User: What surface of bacterial L-dopachrome isomerase does this 73-residue minibinder cover?

Target: MPYFSIDTNQTLDQASTRAIIKKASVFIADLLNKPESYVMVSIKPDTPLAFGGTHDPAAFVRLKSIGFPTDRCAEFSEKICGFVDRELMVPKDRVFIDFKDLDRNMFGWNGKTF

Starting binder: NLGGAPALQGLSPEEQRAELEQFIKDQTYLAGRLQSLAEKLAATDDEKEAEENEERMETASNYMAATAKKFFG

Folding the sequences together gives this model.
Amino acid sequence: MPYFSIDTNQTLDQASTRAIIKKASVFIADLLNKPESYVMVSIKPDTPLAFGGTHDPAAFVRLKSIGFPTDRCAEFSEKICGFVDRELMVPKDRVFIDFKDLDRNMFGWNGKTF
Amino acid sequence: NLGGAPALQGLSPEEQRAELEQFIKDQTYLAGRLQSLAEKLAATDDEKEAEENEERMETASNYMAATAKKFFG
């Protein structure tokens, strides 16, 4: 189950946030070659952020999945930075991404682990 | 009228200057994005690329408006 989340200081209303979430869900499903029904997306705009001592546009991104293809992170970084630049107007050099390969024994769903 | 801006209420004079400076920087960044996209639009013959650039210009404009609305009310 992929989990994709974005924290950003960019200003965005709720309707626009939901629209970008829908785009992100399809984008991640295609990126990881997984059914969209397994994708969870969270976008938190208007979040106080500083990087390098400034409050200029920035984003912190998390992408987590079981069986994460850890040898493709550079490709994913490029594509995710493109998505964030297009949809959130954050410059690519102010986007940071934390990739995580989830351990089945430490990932819970429906009262169980995977 | 900066004196009525919600973004500045309750701040010291130094904090108000910092907020105004950040607002100006953010608007300048977005205006620069708009200018760059307009130049690409003027330079392209490709209809699909032109449509993508127009959509990105609208996106940048919407962020400028949203940022201004948050700052001024």

Model: Two binder helices lie across the target's Asp85 to Pro91, where a helix runs into a loop, and several binder side chains gather around its Met89. Target loops carrying Thr11, Asp46, His55 and Asp56 flank this patch. All structures and outcomes here come from computational predictions of the interface, not from measurements.

User: What does asparagine in place of the binder's Thr67 do?

Model: Thr67 only grazes the target's Thr11. The variant is predicted to bind more tightly and becomes the current lead. Asn67 hydrogen-bonds to Thr11, so the gain probably comes from fuller engagement with that loop.

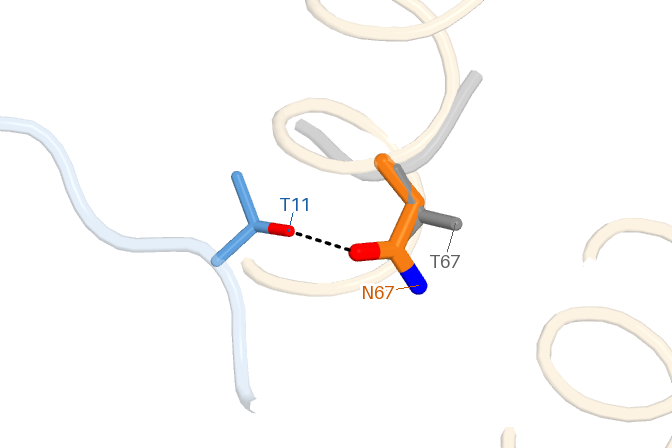
Asparagine in place of binder Thr67 beside target Thr11, with the old side chain gray, the new one orange and target residues blue. The close-ups each come from a single predicted structure, whose polar contacts are dashed; only those that persist from model to model count as bonds in the text.

User: How about isoleucine in place of Tyr29, with leucine in place of Ala66?

Model: Tyr29 rests against the target's Pro57, Met89 and Pro91 and hydrogen-bonds to the Met89 backbone, while Ala66 touches target Thr11. This pair is predicted to bind far more weakly, so the lead stands. Leu66 adds contact with target Leu12, but Ile29 has no lasting partner, and binder Asn67 loses its hydrogen bond. Removing the tyrosine is a plausible cause, though the two effects are not separated.

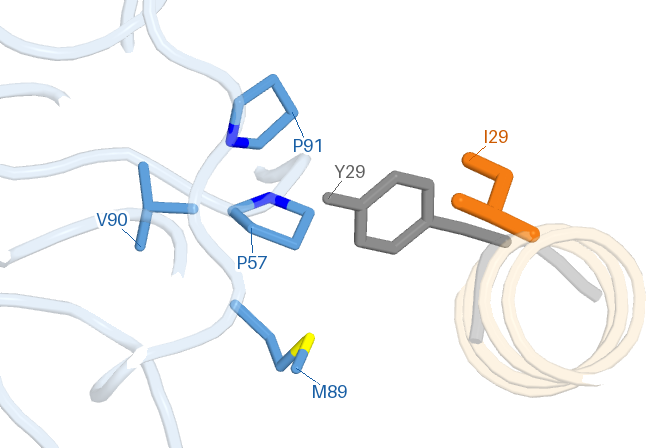
Isoleucine in place of binder Tyr29, with target Pro57, Met89, Val90 and Pro91.

User: And arginine in place of Lys70?

Model: Lys70 lies against target Thr11 and forms a salt bridge with target Asp46. With arginine, the design is predicted to bind more weakly, and lysine stays. Arg70 hardly reaches Thr11 and makes no salt bridge, suggesting that the shape carrying the positive charge matters.

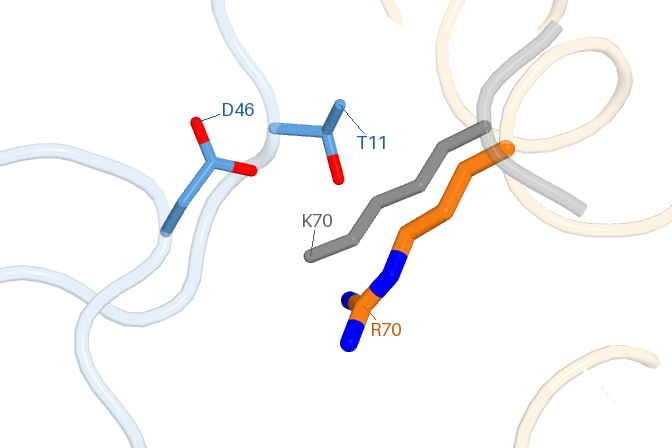
Arginine in place of binder Lys70, near target Thr11 and Asp46.

User: What happens with alanine in place of Leu41 and isoleucine in place of Tyr63?

Model: Leu41 has no consistent target contact. Tyr63 meets the target's Gln10, Leu12, Glu87, Leu88 and Met89, and hydrogen-bonds to the Glu87 backbone. The variant is predicted to bind more tightly, and both substitutions enter the current lead. Ile63 keeps those partners except Glu87, which binder Thr59 now touches, and binder Glu55 gains a salt bridge to target Lys23. A compact hydrophobic side chain may let the helix settle better, although Ala41, still without a target partner, could contribute indirectly.

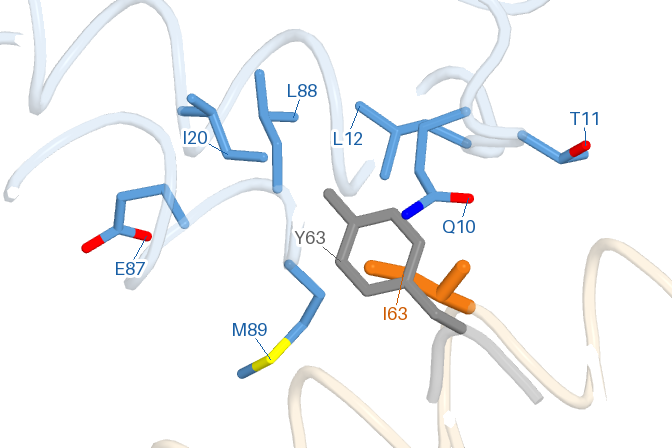
Isoleucine in place of binder Tyr63, among target residues including Gln10, Leu12, Glu87, Leu88 and Met89.

User: What about alanine in place of Arg56?

Model: Arg56 leans on the target's Arg86, bringing positive charges together. Predicted binding is about the same, and the lead keeps arginine. Ala56 only brushes target Arg86 and Met89, so lost packing may offset the relief from repulsion.

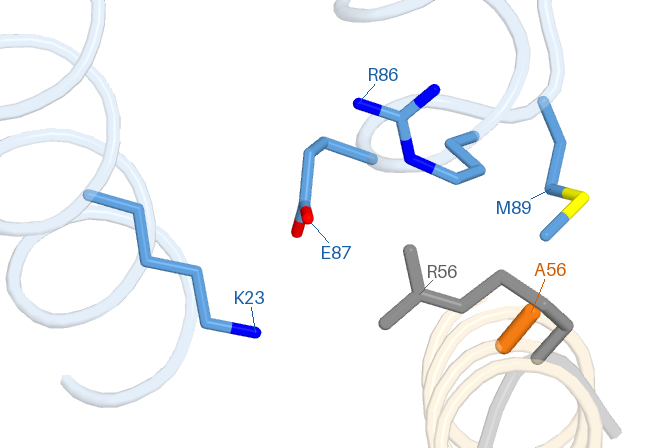
Alanine in place of binder Arg56, with target Lys23, Arg86, Glu87 and Met89.

User: How does glutamine in place of Lys25 fare alongside lysine in place of Arg33?

Model: Lys25 forms a salt bridge with target Asp56. Arg33 forms one with target Asp85 and also touches Met89. Together the substitutions are predicted to make the design bind much more weakly, and neither is kept. Lys33 retains both partners, but Gln25 scarcely meets Asp56, and binder Tyr29 loses its hydrogen bond and its contact with target Pro57. Either substitution might unsettle the first helix.

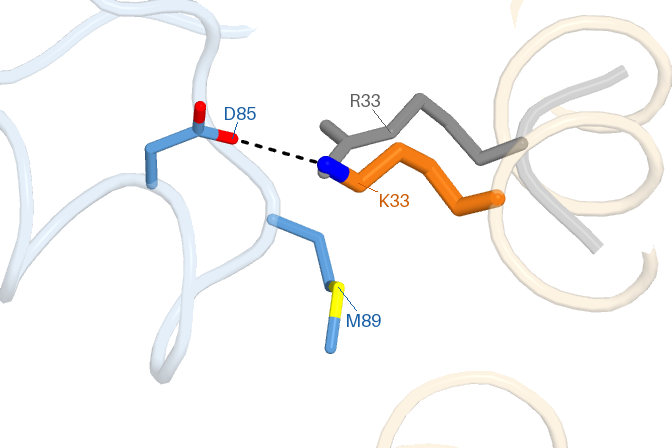
Lysine in place of binder Arg33, beside target Asp85 and Met89.

User: And phenylalanine in place of both Tyr29 and Lys70?

Model: Tyr29 contacts the target's Pro57, Met89 and Pro91, and Lys70 its Thr11 and Asp46. This variant is predicted to bind far more weakly and is set aside. The binder cannot be placed reliably, so its new contacts are unknown. Phenylalanine lacks both the tyrosine's hydroxyl and the lysine's charge, and either loss could matter.

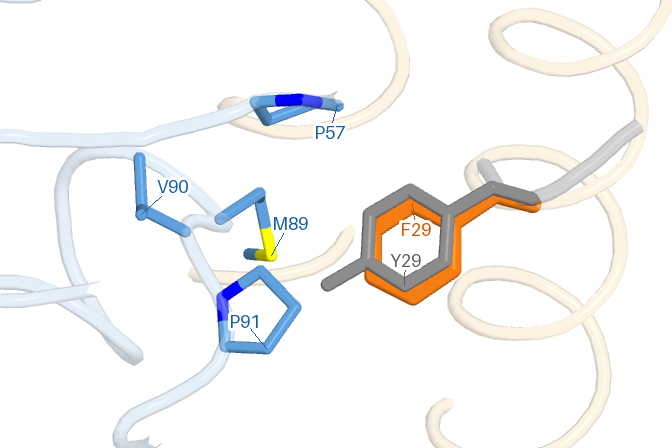
Phenylalanine in place of binder Tyr29, with target Pro57, Met89, Val90 and Pro91.

User: What of methionine in place of Ala60, with threonine in place of Lys70?

Model: Ala60 sits against target Met89, while Lys70 reaches target Thr11 and Asp46. Much weaker binding is predicted, leaving the lead unchanged. No trustworthy arrangement of the complex emerges. Methionine might crowd Met89, and threonine cannot form the salt bridge, but there are no contacts to confirm either explanation.

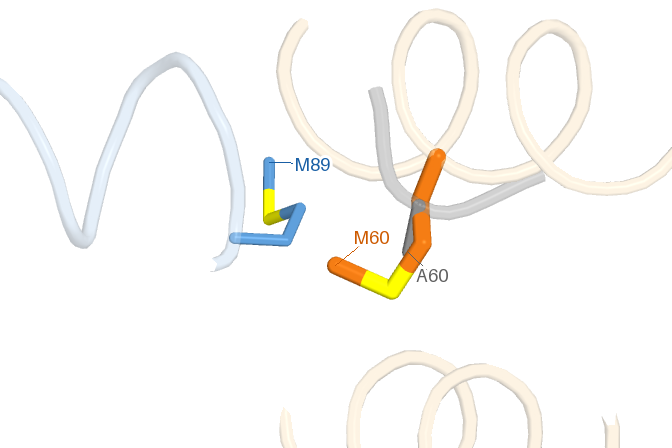
Methionine in place of binder Ala60, next to target Met89.

User: What does lysine in place of both Gln22 and Arg56 do?

Model: Gln22 touches the target's His55 and hydrogen-bonds to its Asp56, and binder Arg56 lies against target Arg86. The pair is predicted to bind more weakly and is dropped. Lys22 keeps only the His55 contact, Lys56 meets target Arg86 and Met89, and binder Glu55 loses its salt bridge. The missing polar interactions may explain the decline, without singling out either substitution.

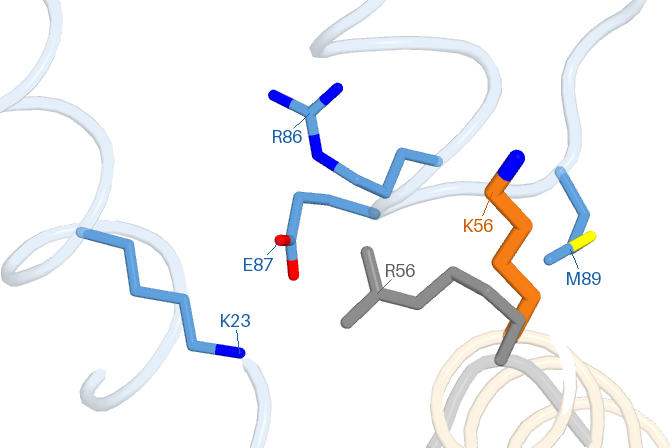
Lysine in place of binder Arg56, with target Lys23, Arg86, Glu87 and Met89.

User: And serine in place of Gln22, by itself?

Model: In the current lead, Gln22 engages the target's His55 and Asp56. The serine variant is predicted to bind more weakly, so glutamine remains. Ser22 holds on to neither residue, probably because it is too short to span the gap.

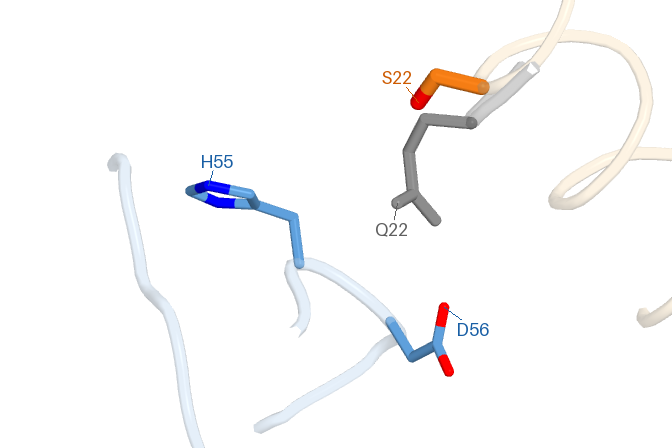
Serine in place of binder Gln22, near target His55 and Asp56.

User: How about glutamate in place of Arg56 and lysine in place of Asn67?

Model: Arg56 adjoins target Arg86, and Asn67 hydrogen-bonds to target Thr11. The variant is predicted to bind about as tightly as the lead and is not carried forward. Glu56 contacts the target's Arg86 and Met89 but approaches its Asp85, exchanging one like-charge pairing for another. Lys67 hydrogen-bonds to target Gln10 and Thr11, while binder Tyr29 loses its hydrogen bond. Gains and losses may cancel.

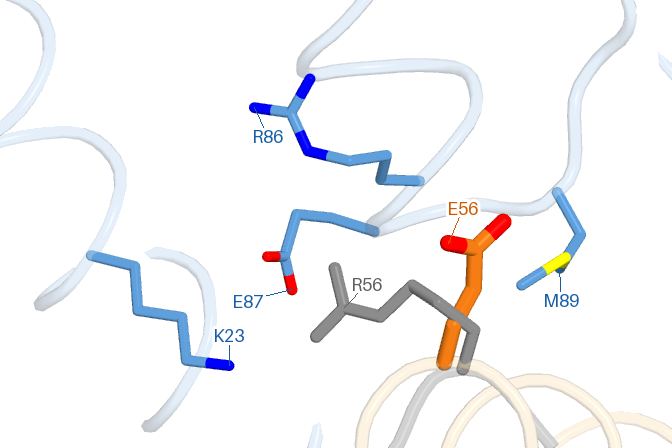
Glutamate in place of binder Arg56, with target Lys23, Arg86, Glu87 and Met89.

User: What happens with phenylalanine in place of Leu37?

Model: Leu37 makes only glancing contact with target Met89. With phenylalanine, the design is predicted to bind more tightly and becomes the current lead. Phe37 presses against Met89, although binder Tyr29 slips away from target Pro57. The larger ring probably covers more of the methionine, whose sulfur-containing side chain pairs well with aromatic groups.

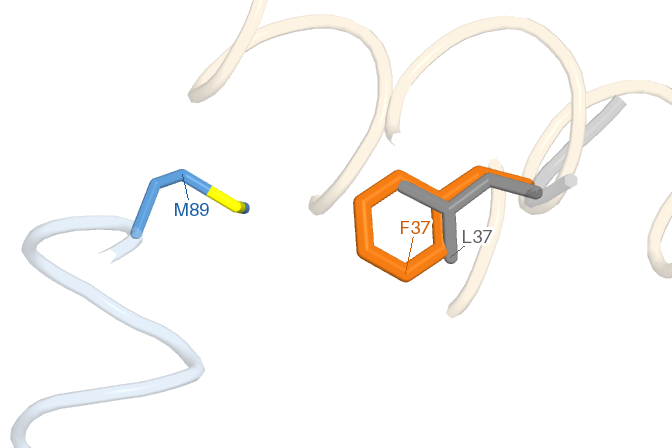
Phenylalanine in place of binder Leu37, beside target Met89.

User: And tyrosine in place of Asn67?

Model: Asn67 still hydrogen-bonds to target Thr11. Predicted binding hardly changes, so asparagine stays. Tyr67 rests against Thr11 instead, and binder Arg56 gains a salt bridge to target Asp85. These contacts may compensate for the hydrogen bond, which appears replaceable.

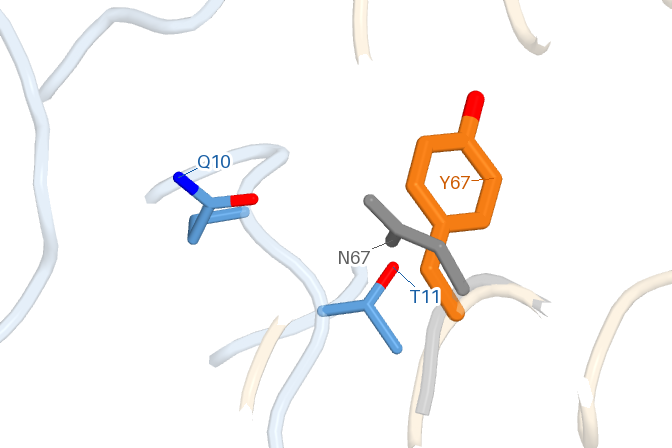
Tyrosine in place of binder Asn67, near target Gln10 and Thr11.

User: What about arginine in place of Lys25?

Model: Lys25 both lies against target Asp56 and pairs with its charge. The two designs are predicted to bind similarly, and the lead retains lysine. Arg25 gives up the packing but preserves the salt bridge, suggesting that positive charge is the main requirement here.

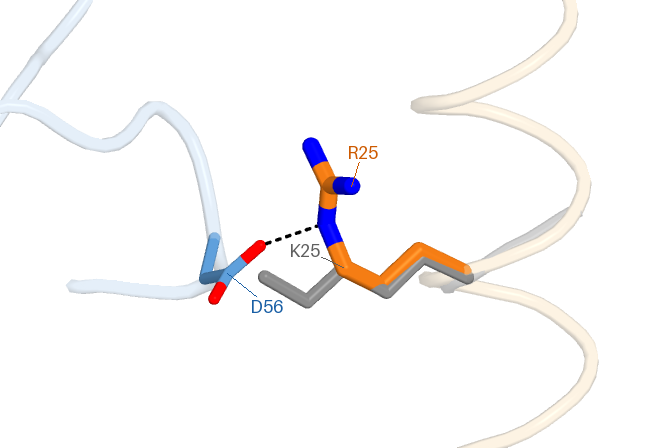
Arginine in place of binder Lys25, next to target Asp56.

User: What does lysine in place of Arg33 do alone?

Model: Arg33 bridges to the target's Asp85 and lies along its Met89. This variant is predicted to bind far more weakly, so arginine is kept. Lys33 maintains the salt bridge but leaves Met89. Binder Tyr29 also loses its hydrogen bond, and binder Thr59 its contact with target Glu87, just as in the earlier pair containing Lys33. Arginine's broad, flat tip may help hold the surrounding interface in position.

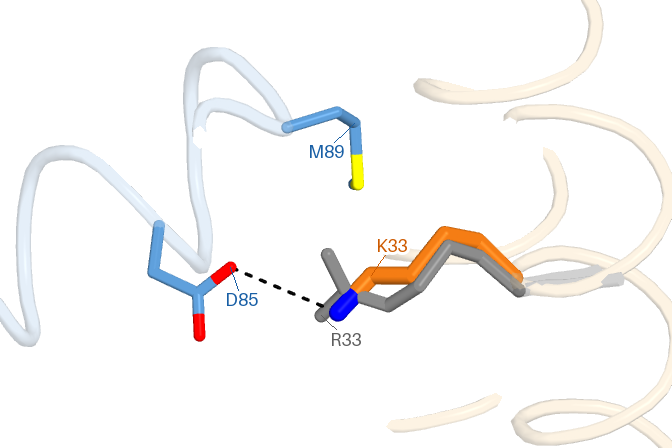
Lysine in place of binder Arg33, with target Asp85 and Met89.

User: And lysine in place of Thr59?

Model: Thr59 nestles against target Glu87 and Met89. Weaker binding is predicted, and the lead stands. Lys59 gains a salt bridge to Glu87 but approaches the target's positive Lys23, and both it and binder Arg33 lose contact with Met89. Repulsion and lost packing seem to outweigh the new charge pair.

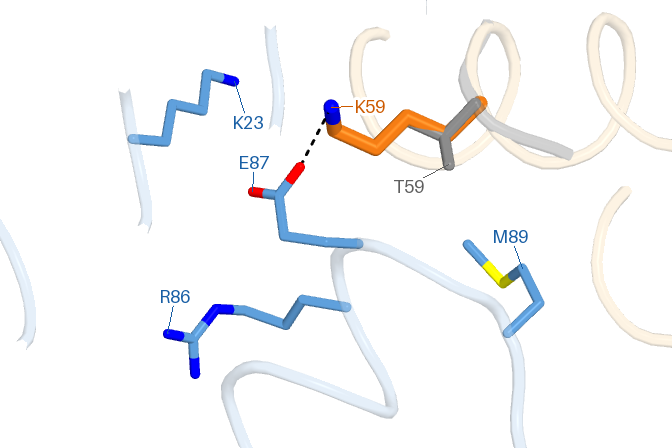
Lysine in place of binder Thr59, among target Lys23, Arg86, Glu87 and Met89.

User: How does tryptophan in place of Tyr29 fare?

Model: Tyr29 now touches target Met89 and Pro91 and hydrogen-bonds to the Met89 backbone. The tryptophan variant is predicted to bind much more weakly and is not adopted. Trp29 touches both residues but lacks the hydrogen bond, and new interactions between binder Arg56 and target Asp85 do not make up the difference. The site seems to favor tyrosine's particular combination of ring size and hydroxyl.

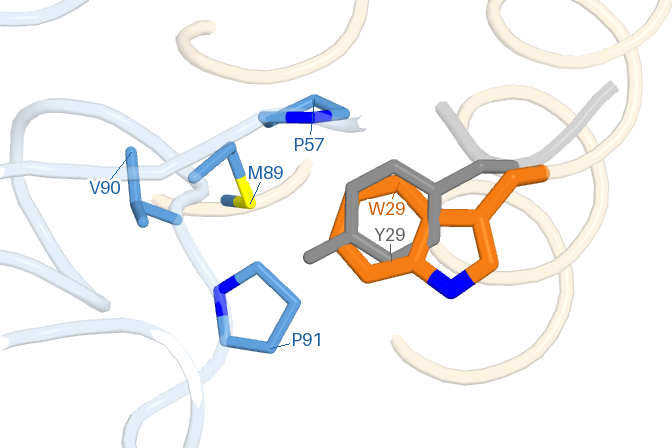
Tryptophan in place of binder Tyr29, with target Pro57, Met89, Val90 and Pro91.

User: Which design ranks best overall?

Model: The binder carrying Phe37, Ala41, Ile63 and Asn67 does. It is predicted to bind far more tightly than the start, with a confidently modelled interface.

Its sequence: NLGGAPALQGLSPEEQRAELEQFIKDQTYLAGRLQSFAEKAAATDDEKEAEENEERMETASNIMAANAKKFFG

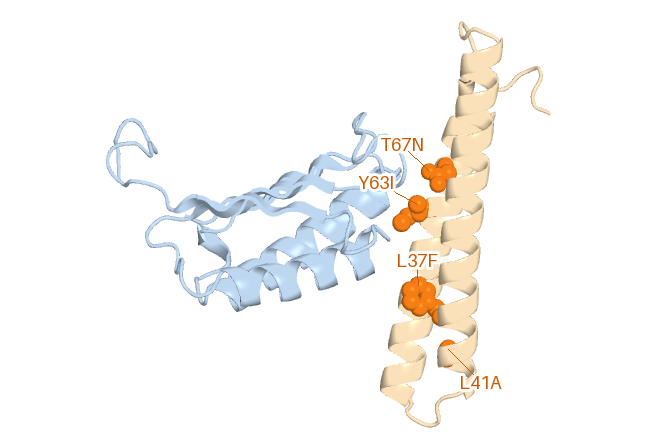
The whole final complex, with the target pale blue, the binder pale orange and side chains that differ from the start as orange spheres.

User: What does this target want from a binder?

Model: The predictions favor close packing around target Met89. On the binder, that means tyrosine at 29 to reach the backbone, arginine at 33 to pair with target Asp85, and phenylalanine at 37. Compact Thr59, Ala60 and Ile63 complete the patch, though the evidence at 60 and 63 comes only from paired substitutions.

Around the edge, they favor binder Gln22 and a positive residue at 25 facing target Asp56, lysine at 70 facing target Asp46, and a side chain at 67 that engages target Thr11. Binder position 56 looks comparatively tolerant.

They disfavor replacing the binder's Tyr29, shortening its Gln22, or putting a positive charge at 59 near target Lys23. Matching charge alone is also a poor guide: exchanging lysine and arginine leaves predicted binding intact at binder position 25, weakens it at 70 and weakens it greatly at 33.